Antibody Fv variants against an archaeal ATP-cone domain-containing protein

The target was an ATP-cone domain-containing protein from Archaea, possibly a single domain of it.

Target sequence: MTQVIKRGGKRRQAFSPSKIRDAIRKTAKEAGFSPSKVEETVKEVGNGVIDFFGKKKVVKSVDIRRSVLGRLGRKAKVLASKWKSFERKKSGRF

Starting Fv, numbered sequentially along each chain: VH: QVQLVQSGAEVKKPGASVKVSCKGSGYIFTFNFIHWVRQAPGQRLEWIGEIAPPDPFTRYNQKFKGRVTLTVDISASTAYMELSSLRSEDTAVYYCARGQMWGGELDIWGQGTLVTVSS VL: DVVMTQSPLSLPVTPGEPASISCRSSQSLLYSGGNNSLNWYLQKPGQSPQLLIYGASNRASGVPDRFSGSGSGTDFTLKISRVEAEDVGVYYCMQDLQAPLTFGQGTKVEIK

Modelled complex:
């Protein structure tokens, strides 16, 4: 069971494929993608991230977030832009 | 303080392979892509490809696909470019450069590695 | 592939005078809300390239404010308001909208 290290290594939580997919979905919706293109993006980007990190015992949340960002940007630059904006609001300490 | 330091110049014969290294320091290596770009004498810059260190996956200029392999060693903060089946047209300075996870804002460049392919 | 075309290819300048370099792309580089995937680099003699401008108009860290970028879609301009001796070298535009990333031919700026 993959554990996620957060914020300087002080906290751990279970790896959550649904959280990753939901964040990608929100990003694609904010980028203006049609419903079918939103779900295509969730599948294409989300499955890659989940497959790679889900095999590991322990991962850093920052590495997951950077992987999502890179994969989103390869699909479309607007996705990377929206993801960065989303992350900045969420953390407040970007 | 952020730097990319490349391996030294190489002289190769046609048909050989070359492997150039690029060691990053002063930043968290997994936070950025490493791009490879070459410049033949008197010619424009030409993008070869990129590699993403956190879960290494690659994108290649199709011109080089089949001859180029990009790899990383995360524990050594080092990226590698291997170019096979060398031709005289491959004589160039090869650069590594640090980019954002979404594109080619190449903000830090290595010093360059001259690869000479002499017939 | 996106073709990037610069003009002029050679630009002799007198120090203290302005300079302007044009870059055109074979297809639009606009991708969202006024954002353009266009970057400018300077390669000084004997040096590696350095980033000057990203996103068509944003100066990179440490780049003097005499450098400015403008344009959208397919037509872009780099301006140097007052050329200094240290500004000599070859200027490249580059698109990063889609792979392969492609550069212009370069514009060689020299002191006259």
């Amino acid at each position: 069971m993959t554990q996620v290290i957060k914020r300087g290594g002080k906290r751990r939580q279970a790896f959550s494929p649904s959280k990753i997919r939901d964040a990608i979905r929100k990003t694609a919706k904010e980028a203006g993608f049609s419903p079918s293109k939103v779900e295509e993006t969730v599948k294409e980007v989300g499955n890659g991230v989940i497959d790679f990190f889900g095999k590991k015992k322990v991962v850093k949340s920052v590495d997951i977030r950077r992987s999502v960002l890179g994969r989103l940007g390869r699909k479309a630059k607007v996705l990377a832009s929206k993801w960065k904006s989303f992350e900045r609001k969420k953390s407040g300490r970007f | 303080q952020v730097q990319l330091v490349q391996s030294g110049a190489e002289v190769k014969k046609p048909g050989a392979s070359v492997k150039v290294s690029c060691k990053g320091s002063g930043y968290i290596f997994t936070f950025n892509f490493i791009h490879w770009v070459r410049q033949a004498p008197g010619q424009r810059l030409e993008w070869i490809g990129e590699i993403a260190p956190p879960d290494p996956f690659t994108r290649y200029n199709q011109k080089f696909k089949g001859r180029v392999t990009l790899t990383v060693d995360i524990s050594a903060s080092t990226a590698y470019m291997e170019l096979s089946s060398l031709r005289s047209e491959d004589t160039a300075v090869y650069y590594c450069a640090r980019g954002q996870m979404w594109g080619g804002e190449l903000d830090i460049w290595g010093q360059g590695t001259l690869v000479t392919v002499s017939s | 592939d996106v073709v990037m075309t610069q003009s002029p290819l050679s630009l002799p300048v007198t120090p203290g005078e302005p300079a302007s370099i044009s870059c055109r792309s074979s297809q639009s580089l606009l991708y969202s809300g006024g954002n353009n995937s266009l970057n400018w680099y300077l390669q000084k003699p004997g040096q590696s390239p350095q980033l000057l401008i990203y996103g068509a108009s944003n100066r990179a860290s440490g780049v003097p404010d005499r450098f400015s970028g403008s344009g959208s879609g397919t037509d872009f301009t780099l301006k140097i308001s007052r050329v200094e001796a240290e500004d000599v070298g070859v200027y490249y535009c580059m698109q990063d909208l889609q792979a392969p990333l492609t550069f212009g031919q370069g514009t060689k700026v020299e002191i006259k």

All structures and binding outcomes here were computed, not measured.

1. The first round tried VH Ala52→Asp in CDR-H2, which ranked far lower than the starting design. Alanine had only grazed target Arg74. An acid beside an arginine looks attractive, but the variant could not be placed reliably on the target. Perhaps the site had no room for a larger, charged group. The starting design was kept.

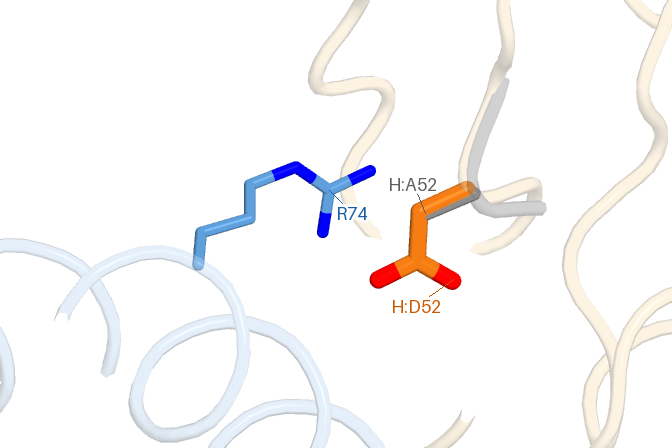
VH Ala52→Asp overlaid on the earlier pose near target Arg74, with the old side chain gray, the new one orange and the target blue. Here and below, any dashes link polar atoms that lie close in one sampled model; a bond that most other predictions lack is treated as absent in the text.

2. Together, VH Asp55→Ile and VL Ser32→Phe were predicted to diminish binding sharply, and both were dropped. In CDR-H2, VH Asp55 had rested against target Phe52 and Phe53, hydrogen-bonded to target Ser67 and formed a salt bridge with target Arg71. VL Ser32, in CDR-L1, had merely brushed target Val78. No dependable pose emerged. Losing the carboxylate seemed the likelier cause, although this round did not separate the substitutions.

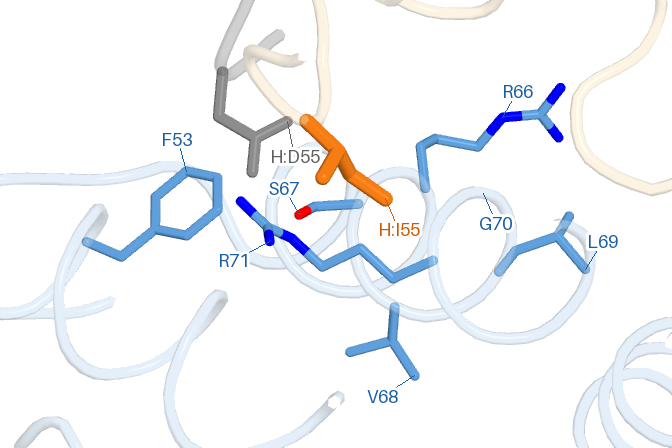
VH Asp55→Ile overlaid on the earlier pose, with target Phe53, Ser67 and Arg71.

3. With VH Phe31→Tyr in CDR-H1, the design ranked higher and became the best design so far. Phenylalanine had packed against target Arg66. Tyrosine kept that contact, reached target Val62 and made a backbone hydrogen bond with Arg66, while VH Trp102 lost touch with target Ala80. The ring may have settled more snugly against the helix, but these contacts showed no specific role for the added hydroxyl.

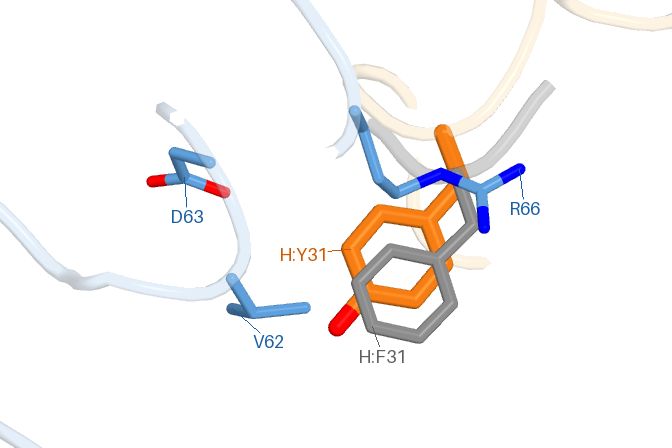
VH Phe31→Tyr beside target Val62, Asp63 and Arg66.

4. VH Asp55→Arg was predicted to destabilize the complex severely and was discarded. Aspartate had supplied the hydrogen bond to target Ser67 and the salt bridge to target Arg71, whereas the arginine variant had no trustworthy pose. A long, positive side chain facing Arg71 probably replaced attraction with repulsion.

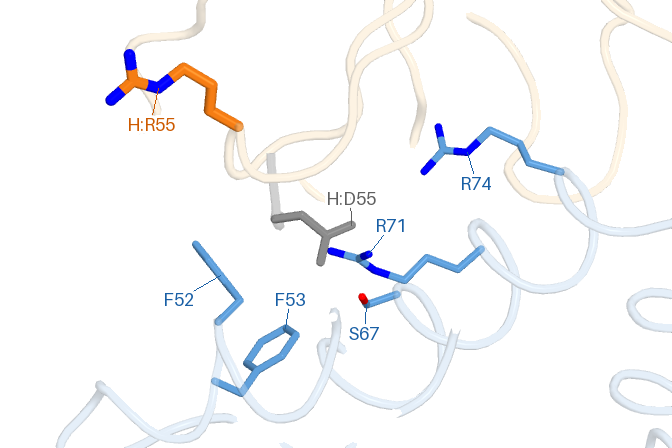
VH Asp55→Arg overlaid on the earlier pose, with target Phe52, Phe53, Ser67 and Arg71.

5. The modelled interface improved greatly with VH Pro54→Val in CDR-H2, and the substitution was carried forward. Proline had made only glancing contact with target Phe52 and Phe53, but valine packed against target Phe53 and Asp63. Its branched, nonpolar side chain plausibly filled space that proline had left open. Releasing proline's backbone constraint may also have helped the loop fit.

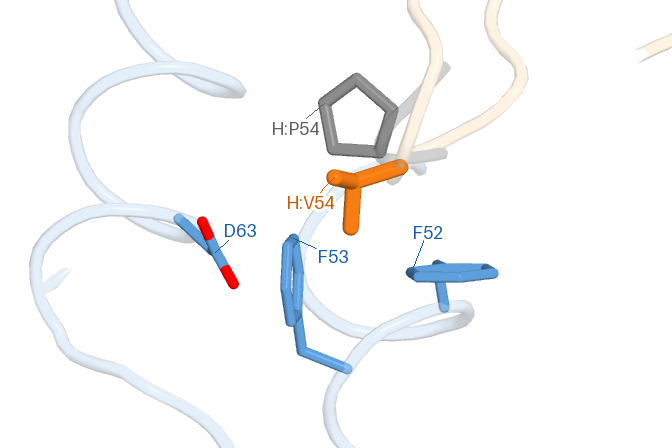
VH Pro54→Val beside target Phe52, Phe53 and Asp63.

6. VH Val54→Thr ranked worse than the best design so far, so valine stayed. Its packing against target Phe53 and Asp63 gave way to faint contact with target Phe52 and Asp63, and VH Gln100 lost a backbone hydrogen bond to target Arg74. Threonine has nearly the shape of valine, with a hydroxyl replacing a methyl, which suggested that nonpolar character mattered here and that branching alone was insufficient.

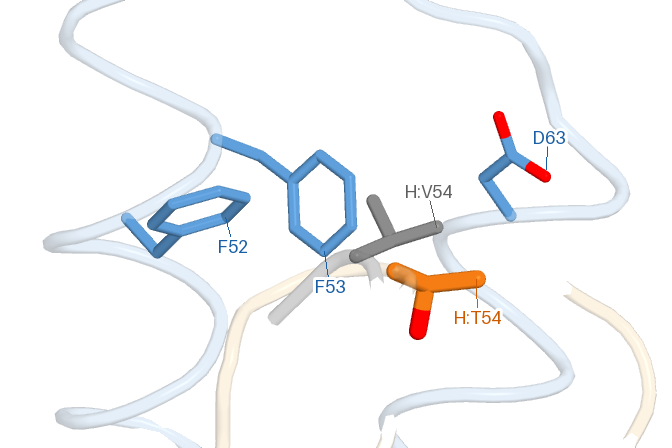
VH Val54→Thr beside target Phe52, Phe53 and Asp63.

7. Combining VH Tyr31→Phe with VH Val54→Ala made the modelled interface deteriorate, and neither was kept. Phenylalanine preserved the packing and backbone hydrogen bond with target Arg66 and also touched target Val62. Alanine gave up valine's contacts with target Phe53 and Asp63 and scarcely reached target Phe52. That pointed to the shorter side chain at VH 54, though alanine was never tested alone.

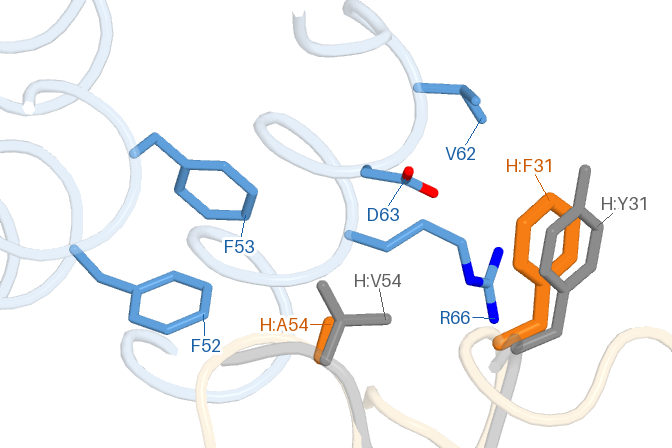
VH Tyr31→Phe and VH Val54→Ala with target Phe52, Phe53, Val62, Asp63 and Arg66.

8. The pair VH Pro56→Leu and VH Gly103→Ser was predicted to boost binding, and both joined the best design so far. Leucine lay against target Phe52, as proline had. In CDR-H3, glycine had hardly touched target Arg74 and Lys77, whereas serine formed a backbone hydrogen bond with Arg74. Elsewhere, VH Val54 traded target Phe53 for Ser67, VL Tyr31 gained target Val78, and VL Leu97 lost target Lys77. The loops may have settled into a better fit, but neither substitution could be credited alone.

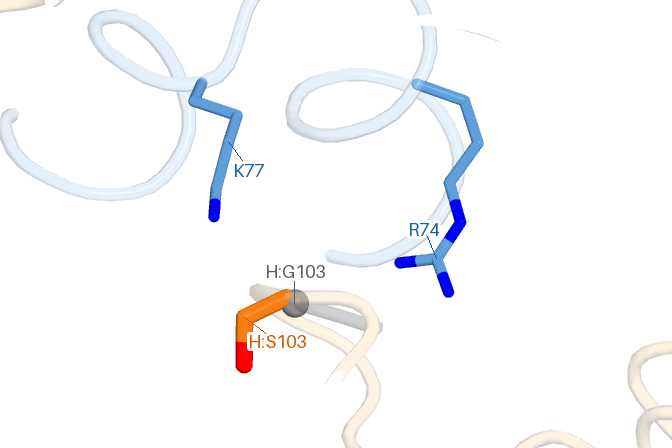
VH Gly103→Ser beside target Arg74 and Lys77.

9. A variant carrying VH Phe33→Glu and VH Glu50→Gln ranked lower and was set aside. The CDR-H1 phenylalanine had covered target Gly70 and Arg74. The new glutamate formed a salt bridge with that arginine, while glutamine at VH 50 gave up the existing one and kept only slight contact. The backbone hydrogen bonds from VH Gln100, Met101 and Ser103 to target Arg74 also vanished. Relocating the charge apparently could not replace the original arrangement of ring and acid.

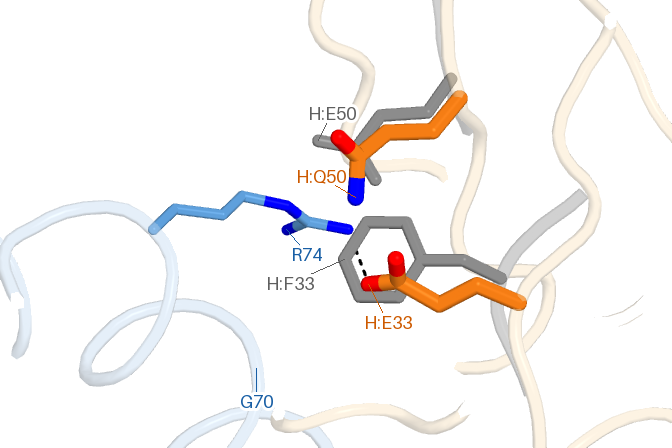
VH Phe33→Glu and VH Glu50→Gln beside target Gly70 and Arg74.

10. Pairing VH Phe33→Glu with VL Tyr31→Met was predicted to diminish binding greatly, and neither was retained. Glutamate again exchanged the ring's packing for a salt bridge to target Arg74. Methionine kept tyrosine's contact with target Lys77 but not Val78. VH Phe57 also came away from target Arg71, and VH Gln100 and Met101 lost their backbone hydrogen bonds to target Arg74. These losses seemingly outweighed the new charge pair, though each substitution's share was unclear.

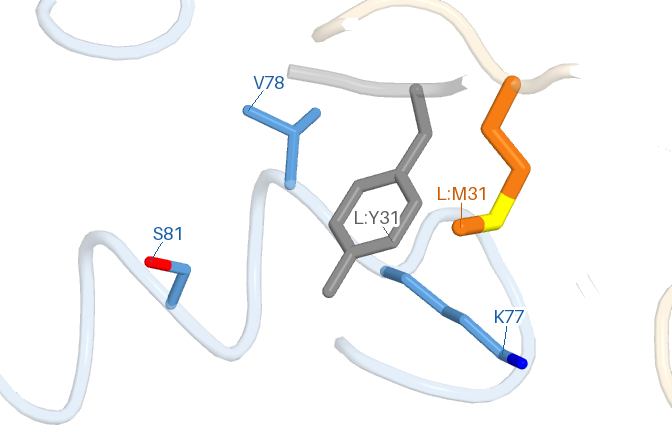
VL Tyr31→Met beside target Lys77, Val78 and Ser81.

11. VH Phe33→Gly together with VH Asp55→Leu ranked far worse and was rejected. Glycine removed the ring that had lain over target Gly70 and Arg74. Leucine, although similar to aspartate in shape, could not reproduce its polar bonds to target Ser67 and Arg71. No reliable pose was obtained, and either loss could have contributed.

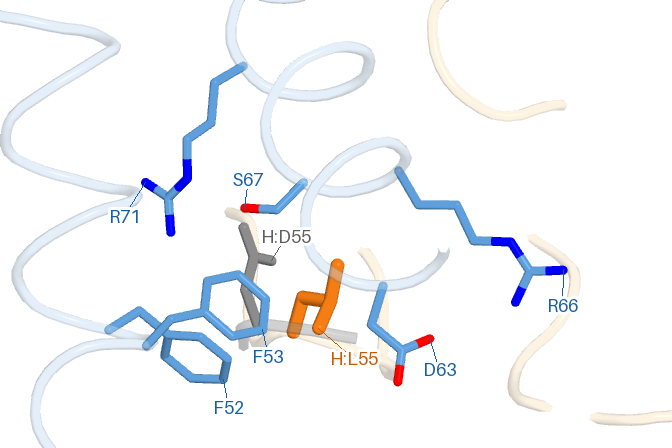
VH Asp55→Leu with target Phe52, Phe53, Ser67 and Arg71.

12. On its own, VH Asp55→Tyr was predicted to destabilize the complex strongly, so aspartate remained. An aromatic ring might have seemed a good partner for target Phe52 and Phe53, but the variant could not be positioned with confidence. Aliphatic, basic and aromatic replacements had all appeared in much poorer designs, suggesting a need for a compact acid that could engage target Ser67 and Arg71.

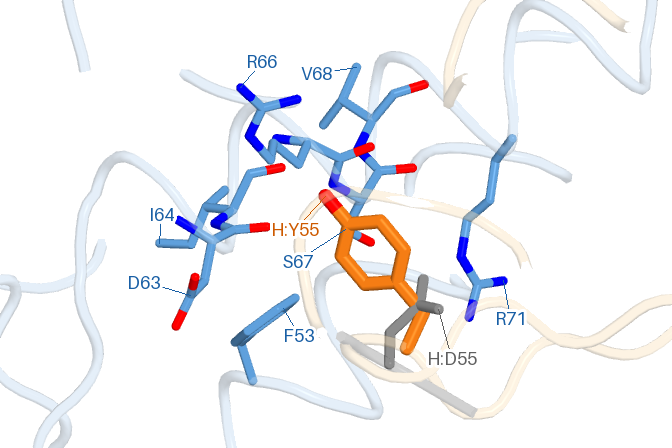
VH Asp55→Tyr overlaid on the earlier pose, with target Phe53, Asp63, Ser67 and Arg71.

13. VH Trp102→Glu in CDR-H3 left the ranking essentially unchanged and was not adopted. Like tryptophan, glutamate packed against target Leu69 and Lys84, and it added a salt bridge to the lysine. Meanwhile, VL Tyr31 lost target Val78. The charge pair may simply have offset the smaller nonpolar surface and the cost of stripping water from an acid.

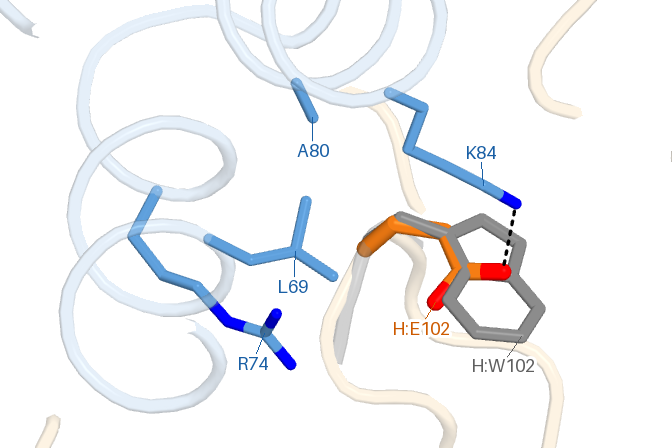
VH Trp102→Glu with target Leu69, Ala80 and Lys84.

14. Predicted binding held about level with VL Asp96→Glu in CDR-L3, and aspartate was kept. Both acids formed a salt bridge with target Lys77. The flexible lysine could presumably accommodate the extra methylene without gaining anything from it.

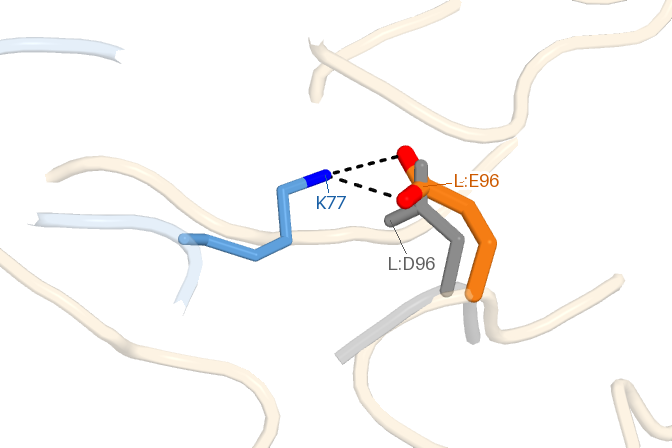
VL Asp96→Glu beside target Lys77.

15. Tested alone, VH Tyr31→Phe ranked about the same as the best design so far, which retained tyrosine. Both rings packed against target Val62 and Arg66, with the backbone hydrogen bond to Arg66 intact. The hydroxyl therefore looked dispensable in this background, and its advantage in round 3 may have depended on the surrounding loops. This also strengthened the case against alanine in round 7.

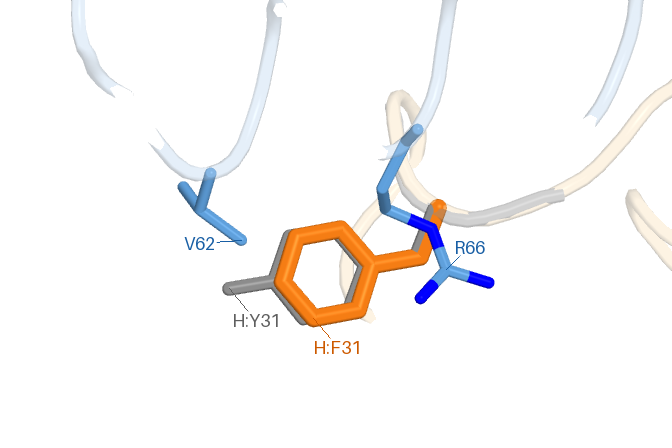
VH Tyr31→Phe beside target Val62 and Arg66.

16. VL Ser37→Gly in CDR-L1 made little difference to the predicted stability of the complex, and serine stayed. Its hydrogen bond to target Lys77 dwindled to a marginal contact. VL Leu97 came back against that lysine, while VL Tyr31 lost target Val78. The new packing may have compensated, or the hydrogen bond may have added little beside the salt bridge from VL Asp96.

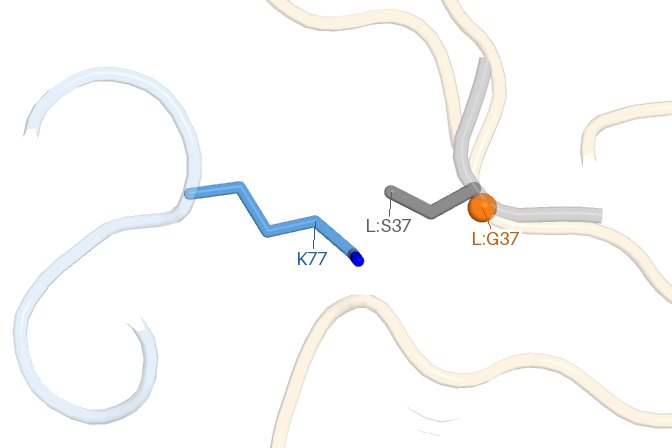
VL Ser37→Gly beside target Lys77.

17. With VH Phe33→Lys and VH Met101→Gln, the modelled interface deteriorated, and both were dropped. Lysine replaced the ring's packing with a positive charge near target Arg74. Methionine had spanned target Arg66, Leu69 and Gly70, but glutamine held only Arg66. The CDR-H3 backbone hydrogen bonds to target Arg74 disappeared, as did the contact between VH Tyr31 and target Val62. New packing by VH Val54 and Trp102 apparently could not offset these losses and the likely repulsion.

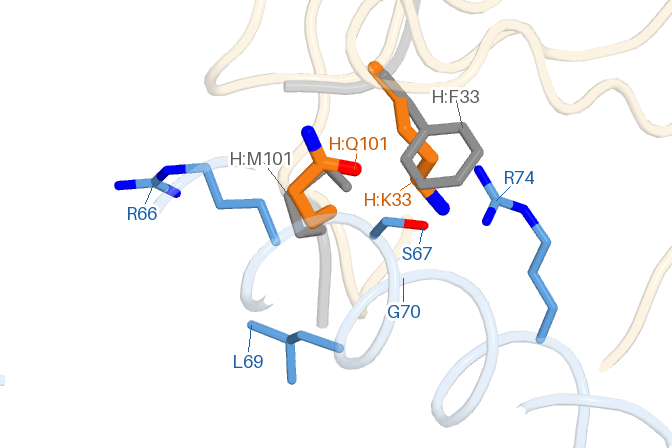
VH Met101→Gln and VH Phe33→Lys with target Arg66, Leu69, Gly70 and Arg74.

18. The combination of VH Phe33→Gly and VH Met101→Tyr ranked lower and was not kept. Glycine made no lasting contact with the target, and tyrosine retained target Arg66 and Gly70 but missed Leu69. Backbone hydrogen bonds were lost between CDR-H3 and target Arg74 and between VH Tyr31 and target Arg66, although VH Trp102 gained target Gly73 and Ala80. The VH Phe33 ring may have helped hold target Arg74 in place for CDR-H3, but it was never changed alone.

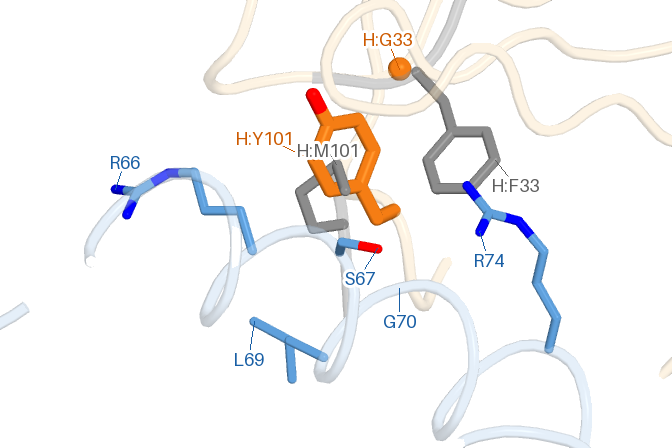
VH Met101→Tyr and VH Phe33→Gly with target Arg66, Leu69, Gly70 and Arg74.

The best design overall came from round 8 and ranked far higher than the start. It carried VH Phe31→Tyr, Pro54→Val, Pro56→Leu and Gly103→Ser with VL unchanged, and its interface was predicted with confidence.

Final sequence: VH: QVQLVQSGAEVKKPGASVKVSCKGSGYIFTYNFIHWVRQAPGQRLEWIGEIAPVDLFTRYNQKFKGRVTLTVDISASTAYMELSSLRSEDTAVYYCARGQMWSGELDIWGQGTLVTVSS VL: DVVMTQSPLSLPVTPGEPASISCRSSQSLLYSGGNNSLNWYLQKPGQSPQLLIYGASNRASGVPDRFSGSGSGTDFTLKISRVEAEDVGVYYCMQDLQAPLTFGQGTKVEIK

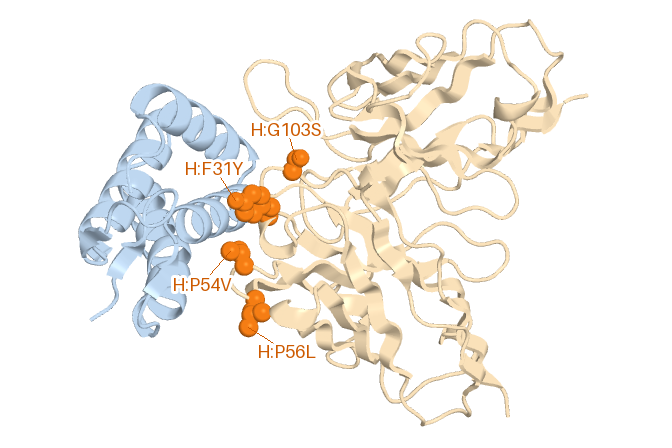
The whole final complex, with the target pale blue, the binder pale orange and the side chains that differ from the start shown as orange spheres.

Against this helical, largely basic surface, the predictions favored well-placed acids surrounded by nonpolar packing. The clearest preferences lay in CDR-H2: aspartate at VH 55 for target Ser67 and Arg71, and valine at VH 54 over proline, threonine and probably alanine. Around target Arg74, they favored an aromatic VH Phe33, an acidic VH Glu50 and backbone hydrogen bonds with CDR-H3, where the flexible, nonpolar VH Met101 lay along the helix. Support for those residues, and for VH Leu56 and Ser103, came only from paired substitutions.

Other positions allowed more freedom. In the final background, either tyrosine or phenylalanine served at VH 31 against target Val62 and Arg66. Target Lys77 accepted either acid at VL 96, with VL Tyr31 packed alongside, while VH 102 tolerated glutamate and VL 37 tolerated glycine. The predictions disfavored replacing VH Asp55, putting aspartate at VH 52, and every combination that removed the VH Phe33 ring, even when a salt bridge took its place.